User: The target is the MTTase N-terminal domain of ribosomal protein uS12 methylthiotransferase RimO, from Leptospira biflexa serovar Patoc.

Target sequence: KSFFITTLGCPKNTVDSMAMHQSLLKEGLLPAAGPEASDFHLVNTCTFIQDATKETIQTILDSIDIKKQNKQKLVVVGCFAERAGKEISDDLPEVDLHFGTGKYDKAGEILRKNFP

Starting minibinder: GMSIDEAVSYMFSEFKERFKEMLKERGLKYDEEEKRKFLLILADVEDEAMKKADPNNIEAFMEAMKEVGEEKFKEYFENR

Folding the sequences together gives this model.
Amino acid sequence: KSFFITTLGCPKNTVDSMAMHQSLLKEGLLPAAGPEASDFHLVNTCTFIQDATKETIQTILDSIDIKKQNKQKLVVVGCFAERAGKEISDDLPEVDLHFGTGKYDKAGEILRKNFP
Amino acid sequence: GMSIDEAVSYMFSEFKERFKEMLKERGLKYDEEEKRKFLLILADVEDEAMKKADPNNIEAFMEAMKEVGEEKFKEYFENR
Repeated sequence: KSFFITTLGCPKNTVDSMAMHQSLLKEGLLPAAGPEASDFHLVNTCTFIQDATKETIQTILDSIDIKKQNKQKLVVVGCFAERAGKEISDDLPEVDLHFGTGKYDKAGEILRKNFP
Repeated sequence: GMSIDEAVSYMFSEFKERFKEMLKERGLKYDEEEKRKFLLILADVEDEAMKKADPNNIEAFMEAMKEVGEEKFKEYFENR
């Protein structure tokens, strides 16, 4: 099983994506060359910086289109997932899983529990 | 008090109910296309409110979101 992480926004999210990357490797997943080639596409979201919410929503919508063509699981993580989880669940059913901030180093465990 | 994340989540719920009411008044369904447009409008509302108010001042930020939200919903339904 392979993964790809799309990292949005600020340098802090780059550090958080590194923690997720290590967690996914620990669970035996391999990095993919791009989102289209992955079994798991994780989008690490950002908010509360200039124009970040529009970028986040558009990226999620684009990622839904990609998953429809490639039979993958789409996972939305981070600040947007933290405060808009209800909207993801209600309005974006194509998103297979979401979790907020503070769990980046457990991403591999979370995926294994939800997608055995 | 209420955290900024809780305040924004509350505002999103209020905006969704108003958007769904406006669709219903016009005989329109809250379908997949409308859900996507709603989310893009919410993104515009939050991003524009950031230009008008500091989110650390939660009351001012919520007021900015209300003002921008009213404007964006009016524009959307007038241009349909």

Model: Every structure here, and every gain, loss or tie in binding, is computed rather than measured.

User: Would D44Q leave the binder holding the target any differently from its parent, the starting design?

Model: Yes, more weakly, by prediction. D44, on binder helix 2, forms a salt bridge with target K54, while neutral glutamine finds no lasting partner. The charge pairing probably matters, and D44 stays.

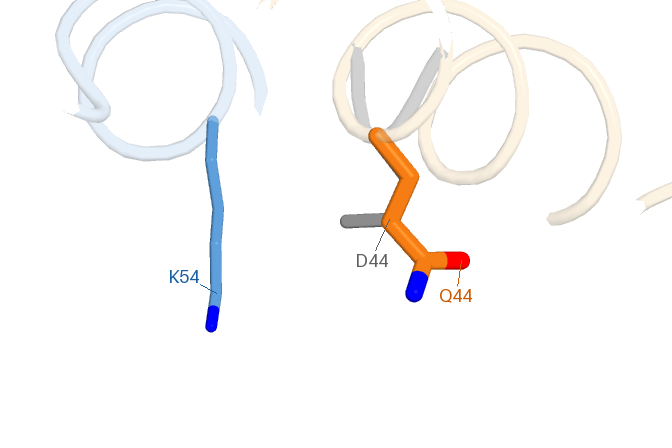
D44Q beside target K54, with the old side chain gray, the new one orange and the target blue. The close-ups each come from a single predicted structure, whose polar contacts are dashed; the text goes by what most predictions agree on, which may be fewer bonds.

User: Will R36H with E46M let the binder engage the target more strongly?

Model: No, about as strongly in the model, so the parent stays. Both helix 2 positions lose salt bridges, to target D65 and R83 respectively. H36 still touches target L61 and M46 lies against target F48 and T53, so packing may offset the losses.

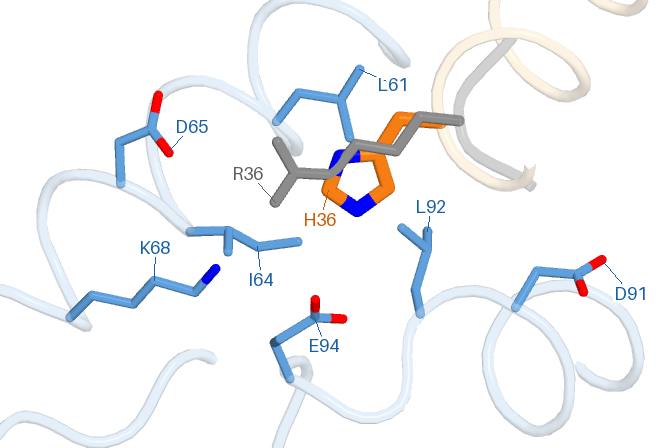
R36H near target L61, D65 and K68.

User: Should I expect E46L to leave binding intact, or change it?

Model: Expect it to stay intact. Leucine still rests on target T53 but gives up the hydrogen bond to it and the salt bridge to target R83. Those polar contacts look replaceable, though the parent is retained.

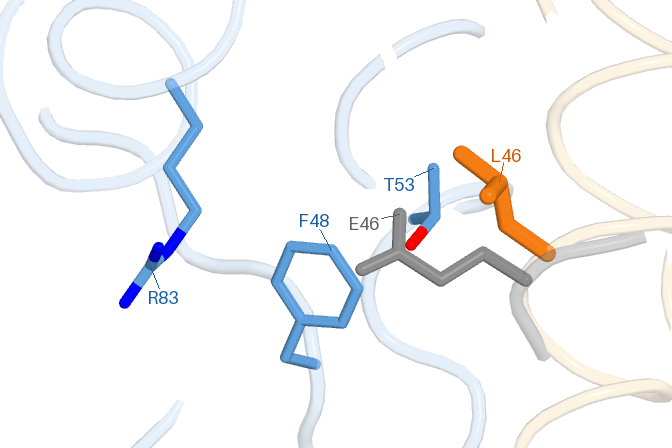
E46L among target F48, T53 and R83.

User: Predict the consequence of R36I for target engagement.

Model: Probably no change, and it is not adopted. Isoleucine preserves the contact with target L61. It loses the attraction to target D65 but also the like charge near target K68, effects that may cancel.

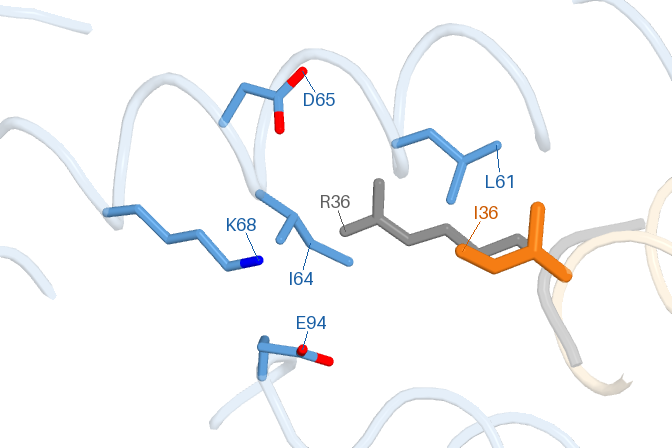
R36I facing target L61, D65 and K68.

User: Relative to the parent, is the I4T, K35Y variant a tighter or a looser binder?

Model: Far looser, as modelled, so it is dropped. On helix 1, T4 still meets target F48, though with less hydrophobic surface. On helix 2, Y35 keeps touching target D91, adds a hydrogen bond to its backbone and reaches target L92. These contacts do not explain so large a loss, and neither substitution is isolated.

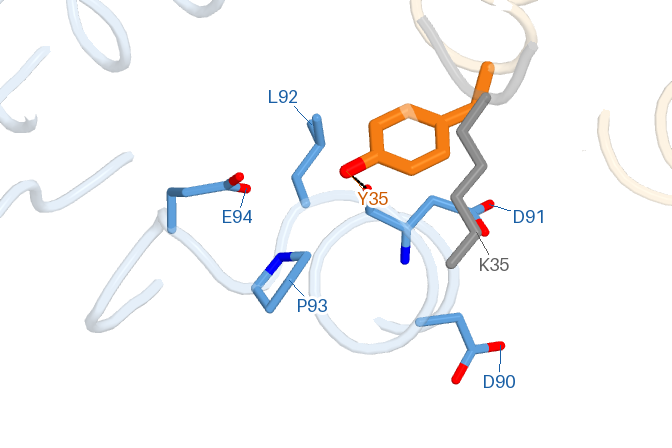
K35Y beside target D91 and L92.

User: Classify the effect of K35H with K51N on binding as increased, decreased, or unchanged.

Model: Increased, in the prediction, and this variant becomes the parent. H35 stays against target D91 and gains a hydrogen bond to its backbone. Position 51, also on helix 2, only grazes the target before and after. The new bond may help, but Y35 makes it too in a losing variant, and neither substitution can take sole credit.

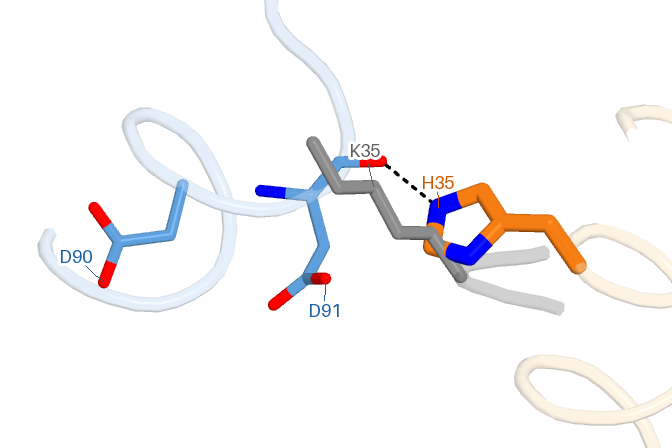
K35H next to target D90 and D91.

User: Would R36I with D47M make binding any different from the new parent's?

Model: Yes, it is predicted to be much weaker, with no reliable placement of the binder, so both are discarded. In the parent, D47 on helix 2 hydrogen bonds to the side chain of target T53 and the backbone of target T53 and K54, which methionine cannot reproduce. R36I alone is tolerated in the earlier parent, making D47M the likelier cause.

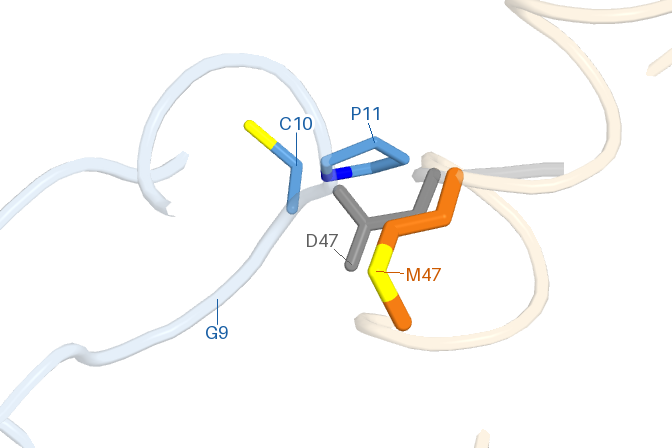
D47M near target G9, C10 and P11, with the old binder laid onto the new pose.

User: Will L40Y let the binder engage the target more strongly?

Model: No, far less strongly in the model, so leucine stays. L40 on helix 2 nestles against target I57, Q58 and L61. With tyrosine, the binder docks differently and Y40 meets target K26, suggesting that the ring is too bulky for the original site.

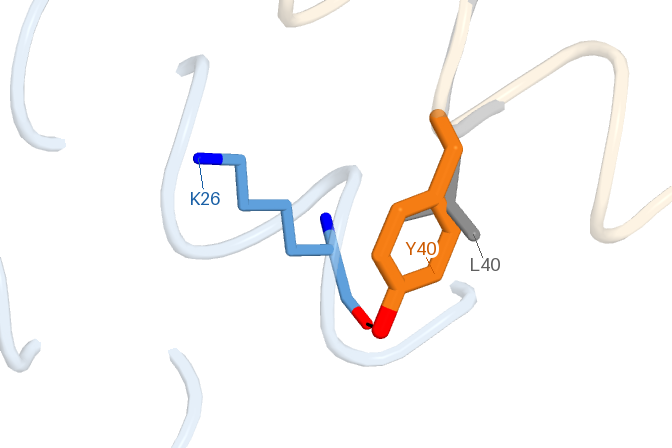
L40Y by target K26, with the old binder laid onto the new pose.

User: Should I expect R36A to leave binding intact, or change it?

Model: Predicted binding stays intact, and the parent stands. Alanine loses the contacts with target L61 and D65 and makes no stable new ones. However, the binder also sits differently, so this tie says little about the original interface.

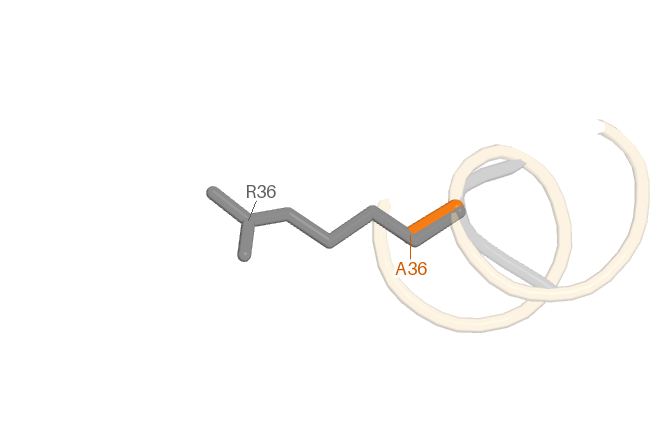
R36A, with the old binder laid onto the new pose and no target residue close enough to draw.

User: Predict the consequence of H35K with R36E for target engagement.

Model: Probably much weaker engagement, so neither is kept. K35 loses the hydrogen bond to the backbone of target D91. E36 still touches target L61, but puts a negative charge where arginine pairs with target D65. Repulsion is plausible, though the two effects are not separated.

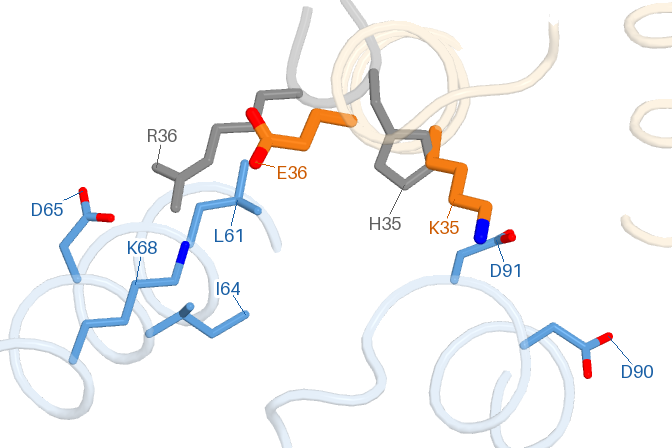
R36E and H35K near target L61, D65, K68 and D91.

User: Is the E63K variant a tighter or a looser binder than the parent?

Model: Neither; computed affinity roughly matches the parent, which is retained. Position 63 on helix 3 makes no persistent target contact with either charge, which probably explains the indifference.

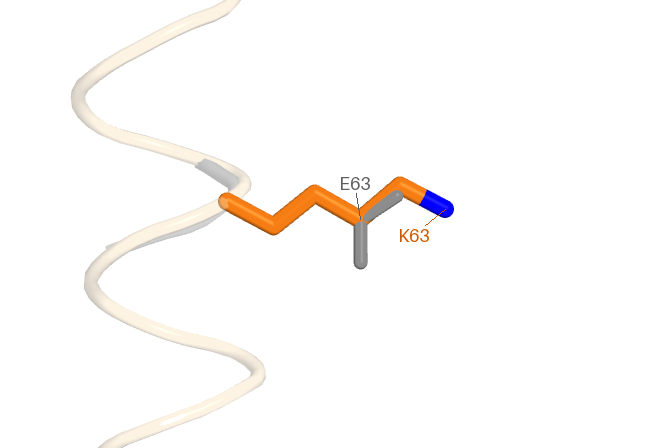
E63K, with no target residue close enough to draw.

User: Classify binding after V8Q with A43Y as increased, decreased, or unchanged.

Model: Decreased, by prediction, so both are set aside. Position 8 on helix 1 only brushes the target either way. A43 on helix 2 fits against target T53, K54 and I57. Tyrosine trades K54 for target F80, while binder D47 loses its hydrogen bond to the target T53 backbone. Crowding is possible, although V8Q may contribute.

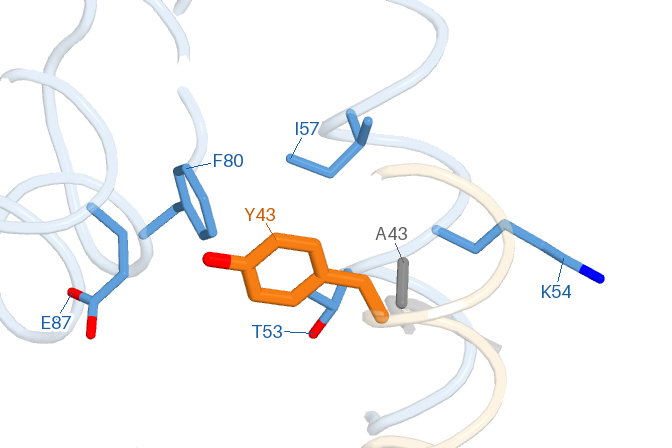
A43Y among target T53, K54, I57 and F80.

User: Would F12W with H35K leave the binder holding the target any differently?

Model: Yes, more strongly in the model, making this the new parent. On helix 1, F12 touches target E87 and D91, whereas W12 reaches target T53 and I57. Binder I4 and V8 also gain contact with target F48. K35 gives up its hydrogen bond to the target D91 backbone, so the larger ring is a plausible source of the gain, though it is not tested alone.

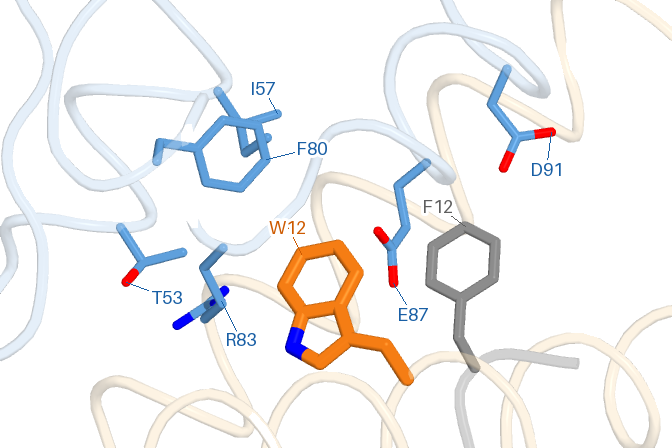
F12W amid target T53, I57, F80, E87 and D91.

User: Will I4V let the binder engage the target more strongly?

Model: No, slightly less strongly, as computed, so I4 remains. Valine still leans on target F48 but is one carbon smaller, and may cover the ring less well.

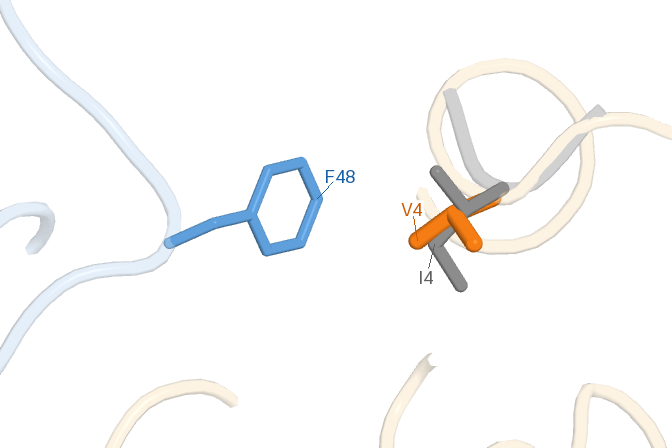
I4V against target F48.

User: Should I expect W12F with A43G to leave binding intact, or change it?

Model: Expect a change for the worse; the parent stays. F12 contacts target A84 and E87 instead of T53 and I57, and G43 hardly reaches target T53, K54 and I57. Both withdraw packing from the same patch, which may explain their joint cost.

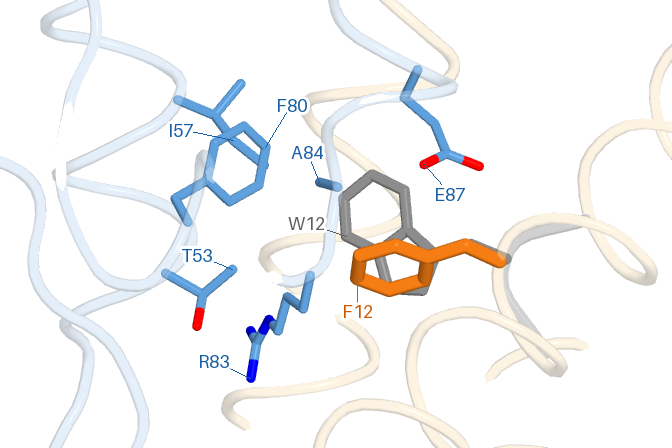
W12F near target T53, I57, A84 and E87.

User: Predict the consequence of E46I for target engagement.

Model: Probably stronger engagement, and it joins the parent. I46 sits against target F48 and T53, giving up the hydrogen bond to T53 and the salt bridge to target R83. Binder D5 now pairs with R83, and binder W12 shifts toward target F80 and E87. Since leucine and methionine bring no gain in earlier variants, hydrophobicity alone seems insufficient; isoleucine's shape or the changed parent may matter.

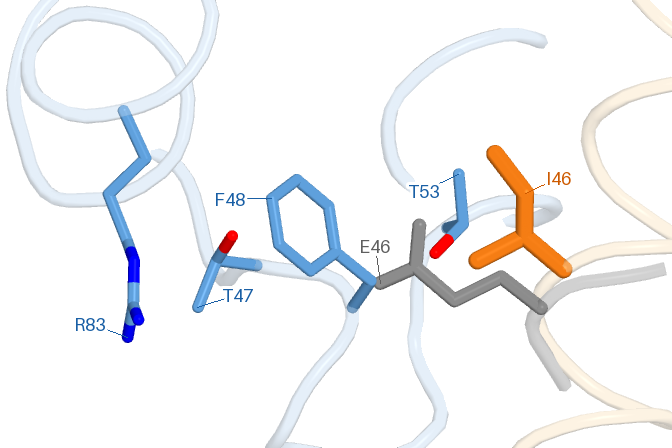
E46I beside target F48, T53 and R83.

User: Relative to that parent, is the A43G, N51K variant tighter or looser?

Model: Neither; predicted affinity is about equal, so it is not carried forward. G43 loses most of its contact with target T53, K54 and I57, and binder D44 loses its salt bridge to K54. K51 gains one with target D51, which may compensate.

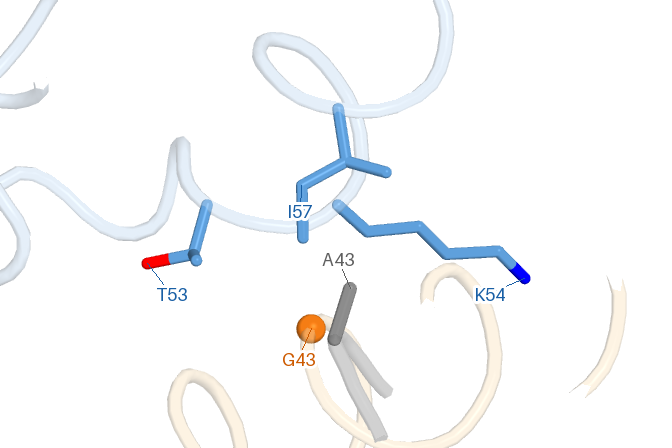
A43G opposite target T53, K54 and I57.

User: Which design is best overall?

Model: The one carrying F12W, E46I and K51N, with position 35 back to lysine. It is predicted to bind far better than the start, with a confidently modelled interface.

Final sequence: GMSIDEAVSYMWSEFKERFKEMLKERGLKYDEEEKRKFLLILADVIDEAMNKADPNNIEAFMEAMKEVGEEKFKEYFENR

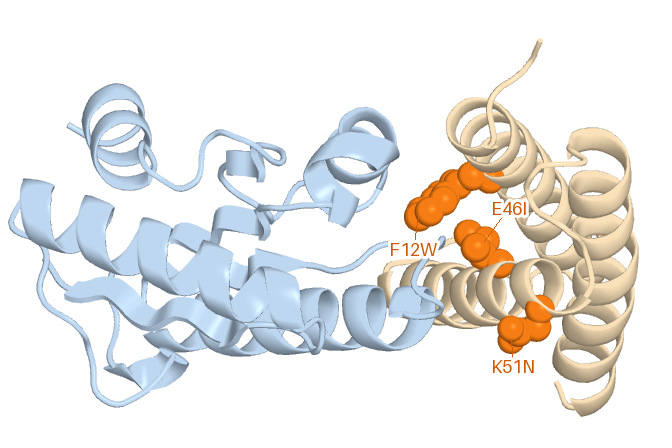
The final complex, with the target pale blue, the binder pale orange and the F12W, E46I and K51N side chains as orange spheres.

User: What does this target want from a binder?

Model: The predictions favor close hydrophobic packing from helices 1 and 2. That means a large aromatic at binder position 12 near target F80, isoleucine at 46 against target F48 and T53, leucine at 40 against target L61, and a small residue at 43 facing target T53, K54 and I57. Binder V8 and M50 also cover target F48, and isoleucine is slightly preferred to valine at 4.

Around that core, they favor keeping binder D44 paired with target K54, and probably binder D47 hydrogen bonded to target T53 and K54. Binder position 36 tolerates several uncharged residues, and 63 accepts either charge.

They disfavor tyrosine at 40 and glutamine at 44. Tyrosine at 43, methionine at 47, glutamate at 36 and the I4T, K35Y combination also look worth avoiding, although those warnings come only from paired substitutions.